# Minibinder design against a Psychrobacter WG repeat-containing protein

The target is a WG repeat-containing protein from Psychrobacter.

Target sequence: MNTVIKTAATLTLALTCLSLTIPASATLKSFSNDDACGFKNEKGQVVVPAKYDFCGDISDGMAYVGKSANNPDKDAYYTGYINESGKLVIPVKLNTQMFYPNIIFRDFHEGVVAVYKDGPMGEDGKYGYMNKAGKLVLPYQYQKAGDFNKARAVVCKNDKCGVIDKSGKTVIPFKFNDLEDYSDGLAKFSTEPWGQGKSGFIDTNGKVVVSARWDAAMPFSQGLAAVRVGDYENGKWGIINKTGKVIVTPIYDNAYIEPEGDAMDVDGGVYENGTINMYNVGNNGSVTRYTLNTQGKVIKKKVFSDWYEAQADLYR

Starting binder sequence: MTKKQRIHLFFKAFNKYQKYYGFILSGDQIPAFNKALKEYLDNPDADPYKVAREFIRKYRFGRR

The two are predicted to dock like this:
Amino acid sequence: MNTVIKTAATLTLALTCLSLTIPASATLKSFSNDDACGFKNEKGQVVVPAKYDFCGDISDGMAYVGKSANNPDKDAYYTGYINESGKLVIPVKLNTQMFYPNIIFRDFHEGVVAVYKDGPMGEDGKYGYMNKAGKLVLPYQYQKAGDFNKARAVVCKNDKCGVIDKSGKTVIPFKFNDLEDYSDGLAKFSTEPWGQGKSGFIDTNGKVVVSARWDAAMPFSQGLAAVRVGDYENGKWGIINKTGKVIVTPIYDNAYIEPEGDAMDVDGGVYENGTINMYNVGNNGSVTRYTLNTQGKVIKKKVFSDWYEAQADLYR
Amino acid sequence: MTKKQRIHLFFKAFNKYQKYYGFILSGDQIPAFNKALKEYLDNPDADPYKVAREFIRKYRFGRR
């Protein structure tokens, strides 16, 4: 009996990648009705019904959603995440805090989100990092955990701050008493814990480029930062560049408005669109707003009867 | 406003000012944060934006 040898022709298909313009990750926008929030697409169609108590914005293709416990005896809150299409990818079950409030809502950056877990009796809680699959990829170990930017995050451990990469490897040694997120390539450090003492700035290599001499500092923006000399009550604000050179002598009472109302996601203390506002308060309570350019020159001046009028002007 | 609405407004305000100031809430600050939130919730006239802003400015600017 003859054995038939079958030659199988292997068909190899060369798949050409379809060149598609993928929309930006921020195609969904949150909306609220009376007691709930959901998400709509750019056509205004509801993609996620208003069924959550808390809704964030899309960040790195994910948005947080939250619910309170349906139990009047528990002040408990649960966090989950939807993707860009409105699919719940991380279930609304994240509750690693035992005490009120439960879970600080954080955004995804560079594939991960900082997550917080309470310690015993609500003390000595720690941050870790979770991926988009809901897996803890860096264990709960950090007292302070910043967002990843350019594959770096500011973290604090054992009362010292440094910088890690995405694998948790130390890039800048844990030697600062406090450290805040990088803005415009520089991060504020403080000589005492909790942002206390004097402020200076480090670069992305951990080099001190602005020595610790300022009593307060705003984040760098457009190459400049507002800094204070003196205490909160009597201190004066000026402006420095990224080498710590004084561009504007500290002569202003405030680098930000002192708002009195509920509508104040405004403004103060950073350069935007080539300008910053600085403020002086007169003995009669009048407020003078000075608009400065990036060379530190006053280009506009306006006087208001009080902080309320100065604040109201920002919305006209 | 309901308690849930007031909590929602506070976290919206806090997250906004946290991003604006580049503030990173430390685990050591959670007891103080919870105290500020409880005081806010116990005062129905309290402004969530003012409370969140004052908390962050204290630790970002050294309000002393």

All structures and binding effects described here are computational predictions, not measurements.

## Helix 1 and the central loop region

The first design, Y to F at position 17 in binder helix 1, leaves computed binding about the same. Y17 hydrogen bonds to the backbone of target M264, whereas F17, lacking the hydroxyl, rests against target D267. That hydrogen bond appears dispensable, and the starting sequence remains the current lead, against which each design is compared.

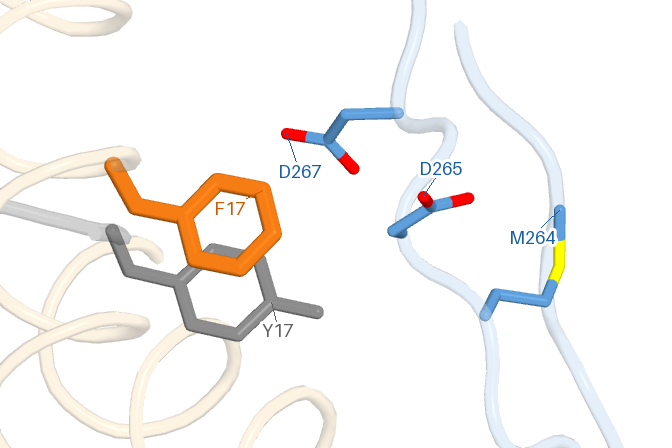
Y to F at position 17 near target M264, D265 and D267, with the old side chain in gray, the new one in orange and target residues in blue. Only one of the repeated predictions is pictured each time, with dashes for its possible hydrogen bonds; the text goes by what most predictions agree on, which may be fewer bonds.

Combining F to R at position 23, in the binder's central loop, with Q to F at position 29, in helix 2, is predicted to destabilize the complex greatly. In the current lead, F23 only grazes target E180 and Q29 lies against target W194. The variant cannot be placed reliably, so its contacts offer no explanation, and neither replacement is kept.

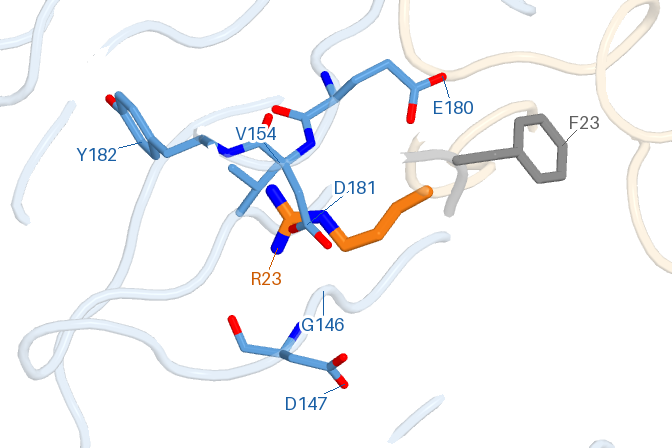
F to R at position 23, overlaid on the earlier pose near target D147, V154, E180 and D181.

With Y to W at position 17 and F to K at position 23, computed binding drops sharply. The original residues meet the target at M264 and, marginally, E180, but the new pose is uncertain. Both this rejected pair and the previous one put a positive charge at position 23, a possible cause that neither isolates.

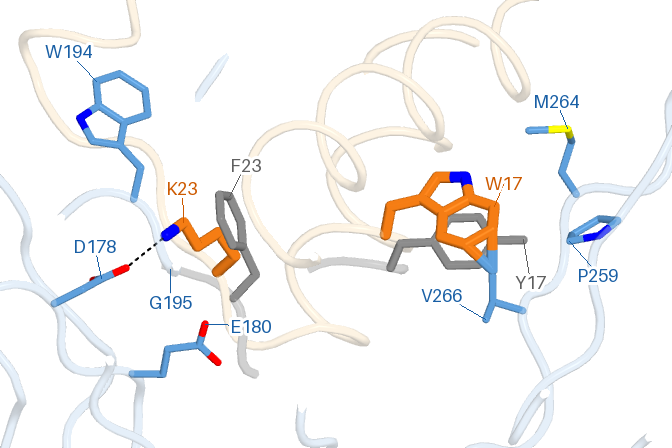
F to K at position 23 and Y to W at position 17, with target E180, W194, M264 and V266.

Pairing K to Y at position 3 in helix 1 with G to D at position 27, at the start of helix 2, makes the modelled interaction much weaker. K3 forms a salt bridge with target D75, and G27 bonds backbone to backbone with target Q143. Lost charge pairing or crowding at the glycine site could be responsible, but no dependable pose emerges. The pair is dropped.

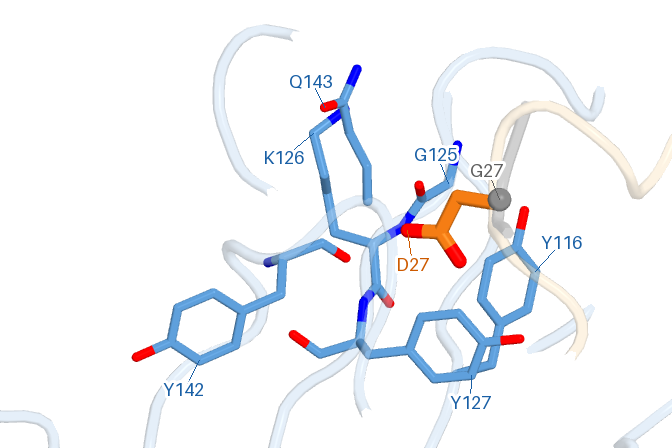
G to D at position 27, overlaid on the earlier pose near target Y116, Y127 and Q143.

## Helix 2 and its neighbouring helices

D to E at position 28 in helix 2 has little effect on computed binding. D28 touches target W194 and sits near the like charges of target D124 and D159. The longer glutamate gains a hydrogen bond to target Q143 but stays near D159, while binder S26 loses its own bond to Q143. These changes may cancel, and D28 stays.

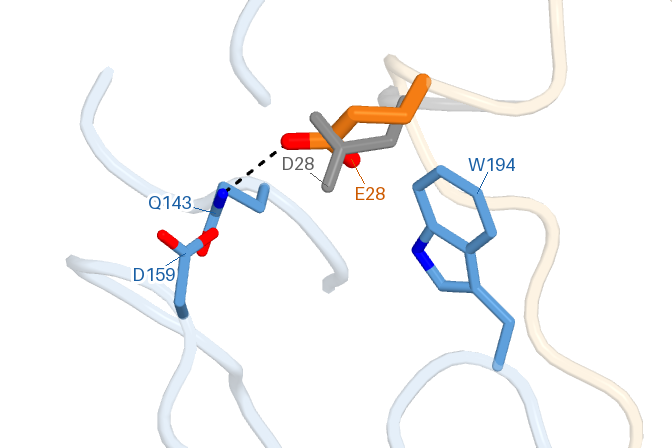
D to E at position 28, with target Q143, D159 and W194.

Further along helix 2, L to D at position 37 is predicted neither to stabilize nor to destabilize the complex. Leucine leans on target Y100, which aspartate scarcely reaches. The contact seems to contribute little in this setting, and the current lead is unchanged.

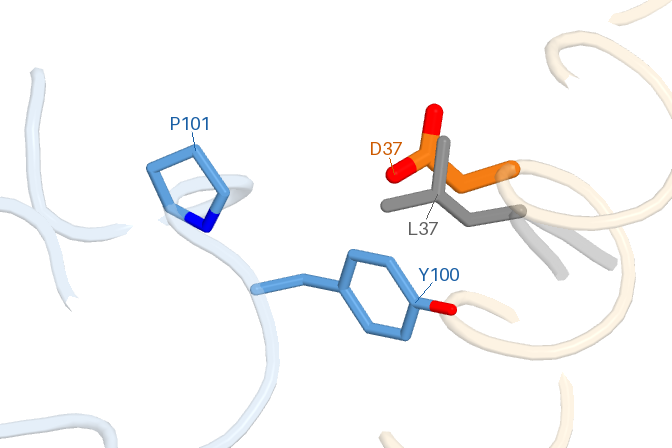
L to D at position 37, with target Y100 and P101.

When F to L at position 33 in helix 2 accompanies E to R at position 54 in helix 3, computed binding goes up substantially. Neither position contacts the target consistently, before or after, so direct contacts do not explain the gain. Elsewhere, binder Y20 gains contact with target M218 and a hydrogen bond to target D267, and binder R57 meets target D265, although some bonds involving backbone atoms disappear. The helices may settle differently, or the added positive charge may suit the acidic target surface. Neither replacement can be credited alone, and both enter the current lead.

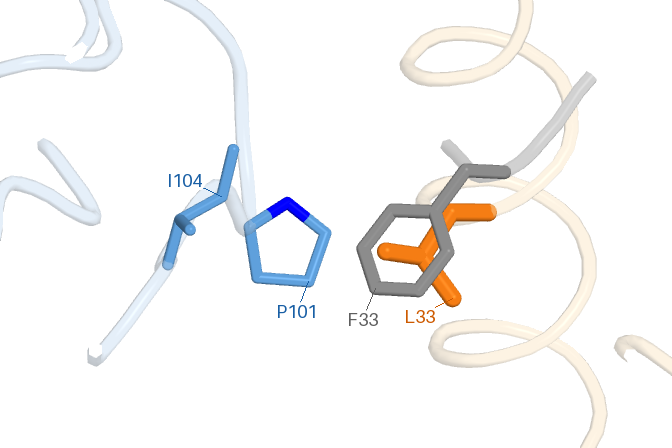
F to L at position 33, with target P101 and I104.

On this background, F to I at position 11 in helix 1 makes the modelled interaction stronger. F11 contacts target F105, whereas I11 nestles among target F54, I103 and F105. Binder I30 and P31 also reach target Y100, and binder L33 reaches target I103. The smaller, branched side chain may let both helices sit closer to this nonpolar patch. This design becomes the current lead.

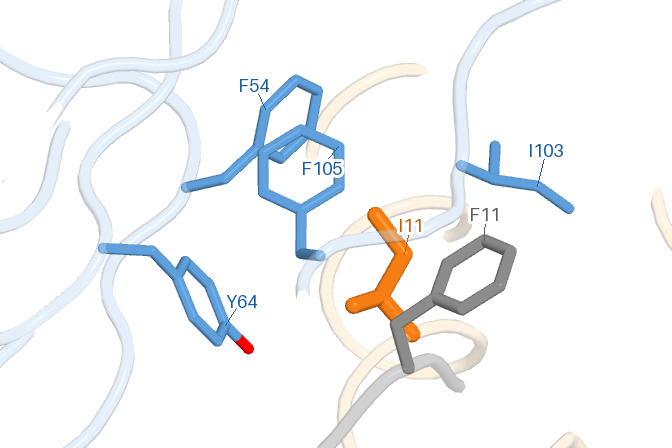
F to I at position 11, with target F54, Y64, I103 and F105.

## Polar contacts along the helices

After R to K at position 53 in helix 3, computed binding holds steady. Lysine preserves the salt bridge to target D267 but loses arginine's hydrogen bond to the backbone of target D265. A positive charge thus appears sufficient here, though the replacement is not adopted.

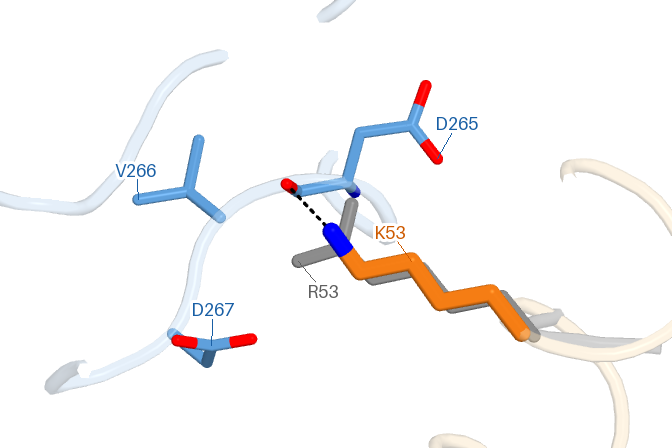
R to K at position 53, with target D265, V266 and D267.

A design with H to S at position 8 in helix 1 and R to E at position 57 in helix 3 is predicted to destabilize the complex. H8 touches target C37 and F54 and hydrogen bonds to the backbone of target D53 and C55; serine retains only F54. R57 hydrogen bonds to target Y232 and pairs with target D265, whereas glutamate lies against target Y256. Either loss could matter, and both replacements are set aside.

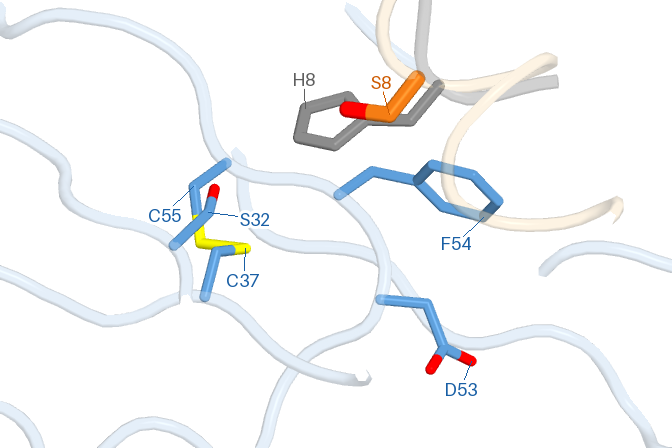
H to S at position 8, with target C37, D53, F54 and C55.

R to S at position 57, made alone, lowers computed binding. The short, neutral serine has no lasting target contact, giving up both the bond to Y232 and the salt bridge to D265. Together with the preceding design, this suggests that arginine's reach and charge are useful, and R57 is retained.

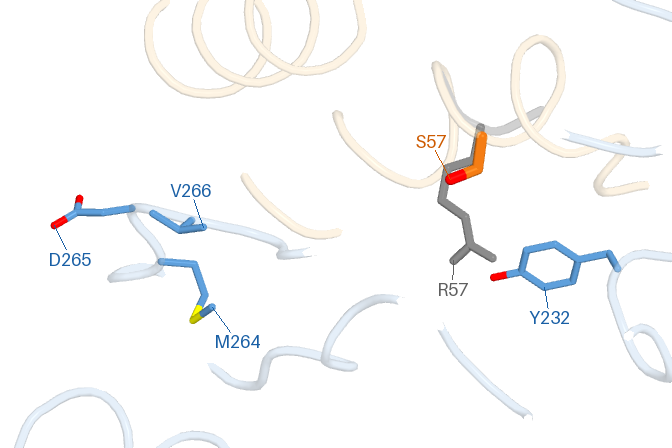
R to S at position 57, with target Y232 and D265.

N to A at position 34 in helix 2 leaves the modelled interaction essentially unchanged. Both side chains touch target Y100, so the amide seems unnecessary for this contact. The current lead keeps N34.

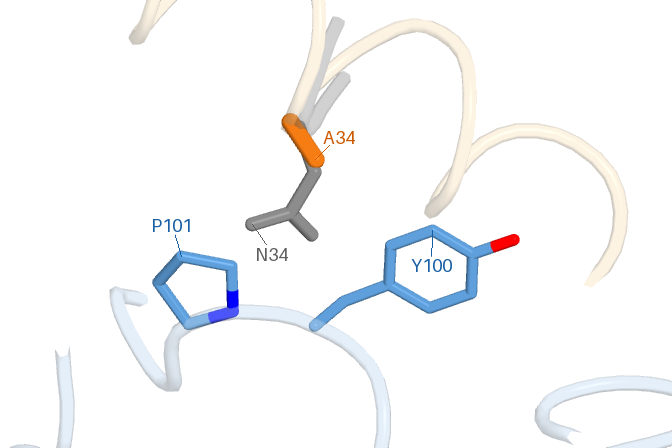
N to A at position 34, with target Y100 and P101.

## The loop pocket and the nonpolar face

Introducing H to E at position 8 with I to Y at position 24, in the central loop, greatly weakens the modelled interaction. E8 trades histidine's contacts for a hydrogen bond to target S32. I24 occupies a pocket formed by target K144, A145, G146, V154, E180 and D181; tyrosine loses A145, V154 and E180 and extends to target R106 and D147. The binder shifts, perhaps because the ring fits poorly, although the two effects cannot be separated. Neither replacement is carried forward.

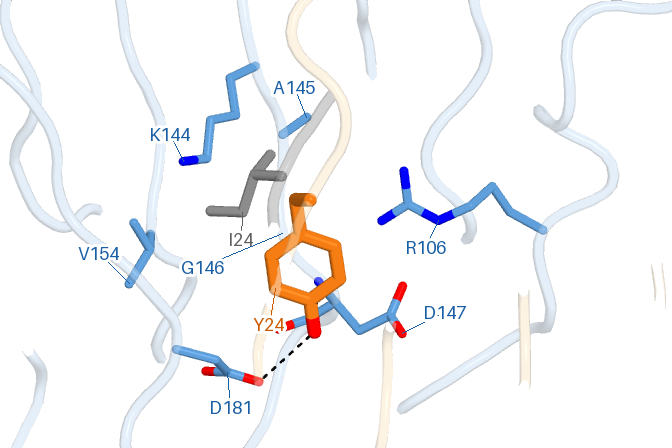
I to Y at position 24, with target R106, K144, G146, D147 and D181.

L to D at position 37 returns, now on the current lead, and computed binding goes down. Here L37 contacts target I103 rather than Y100. Aspartate still touches I103, but puts a charge against a nonpolar side chain, and binder Y20 and Y21 lose their hydrogen bonds to target D267. The changed surroundings may explain why a previously tolerated replacement is now costly. L37 stays.

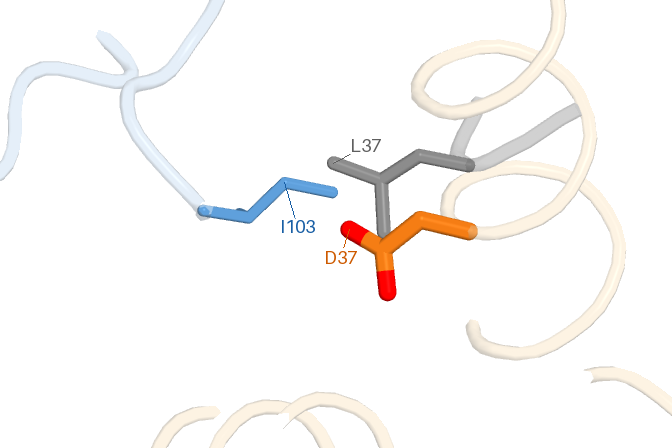
L to D at position 37, with target I103.

I to T at position 24 is predicted to destabilize the complex and is not kept. Of the pocket residues that surround isoleucine, threonine rests only against target K144, although its backbone bonds to target E180. Binder G22 also loses its backbone bond to target D181, and binder R60 its salt bridge to E180. The smaller, more polar side chain probably underfills the pocket.

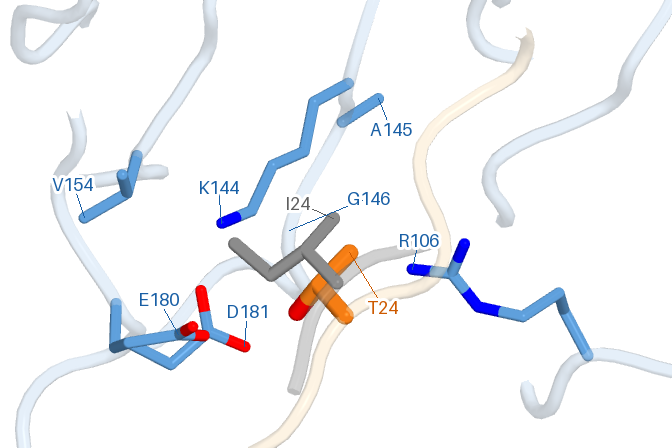
I to T at position 24, with target K144, A145, G146, V154, E180 and D181.

With F to I at position 10 in helix 1, the modelled interaction gets far weaker. F10 lies against target I103, whereas isoleucine holds no persistent target contact. The pose moves, and binder N15 loses its bond to the backbone of target F105. The exchange favored at position 11 may here remove bulk that seats the helix, so the current lead stands.

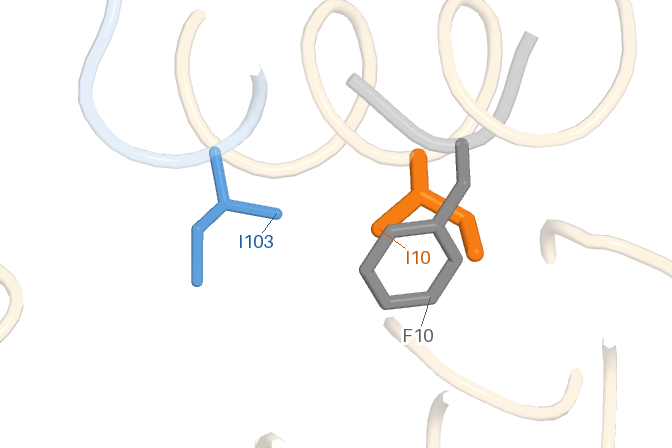
F to I at position 10, with target I103.

I to M at position 7 in helix 1, together with G to Y at position 22 in the central loop, sends computed binding steeply down. Methionine keeps target F54 and Y77 and adds I103. Tyrosine keeps the backbone bond to target D181 and spreads over target Y182, S183 and P219. However, binder Y20 loses target M218 and its bond to target D267, and binder I30 leaves target Y100. Added bulk may disturb the fit elsewhere, but neither replacement is isolated, and both are discarded.

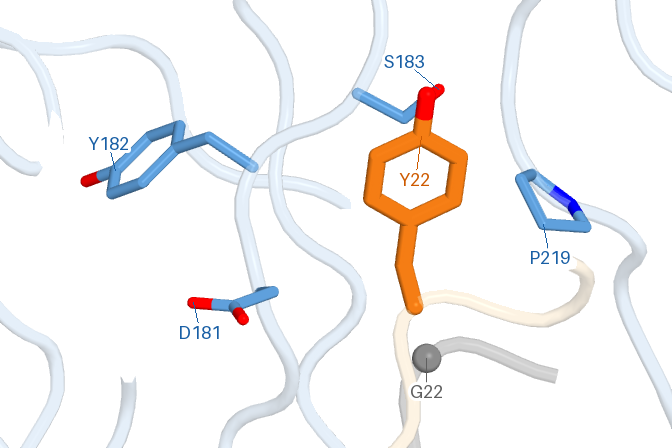
G to Y at position 22, with target D181, Y182, S183 and P219.

## The whole interface

The best design carries F to I at position 11, F to L at position 33 and E to R at position 54. Its computed binding is much stronger than that of the starting binder, and its interface is predicted with confidence.

Final binder sequence: MTKKQRIHLFIKAFNKYQKYYGFILSGDQIPALNKALKEYLDNPDADPYKVARRFIRKYRFGRR

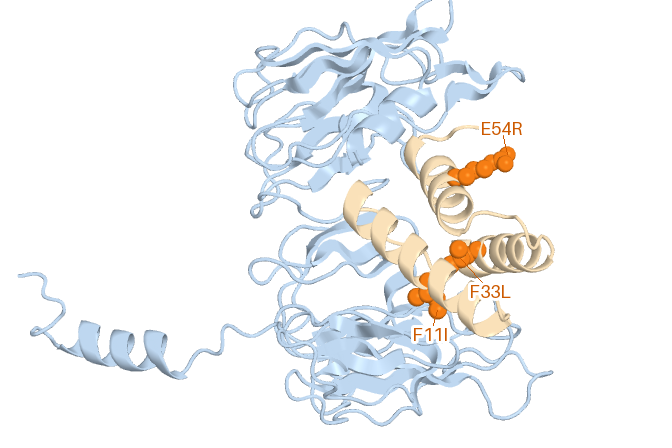
The final complex, with the target in pale blue, the binder in pale orange and side chains that differ from the start as orange spheres.

The predictions favor a binder that covers target F54, I103 and F105 with well-fitted nonpolar side chains: an aromatic ring at position 10, isoleucine at 11 and leucine at 37. In the central loop, they favor isoleucine at 24 for the pocket around target A145 and V154. Helix 3 is best served by long, positive side chains facing target D265 and D267, with arginine at 57 and either arginine or lysine at 53. Binder L33 and R54 are supported only as a pair, while positions 17, 28 and 34 tolerate the modest single replacements tried.

The predictions disfavor smaller side chains at binder positions 10, 24 and 57, and a negative charge at 37 once it faces target I103. More tentatively, since the evidence comes from paired replacements, they favor keeping binder H8, G22 and G27, which bond to the target backbone, and avoiding a positive charge at position 23.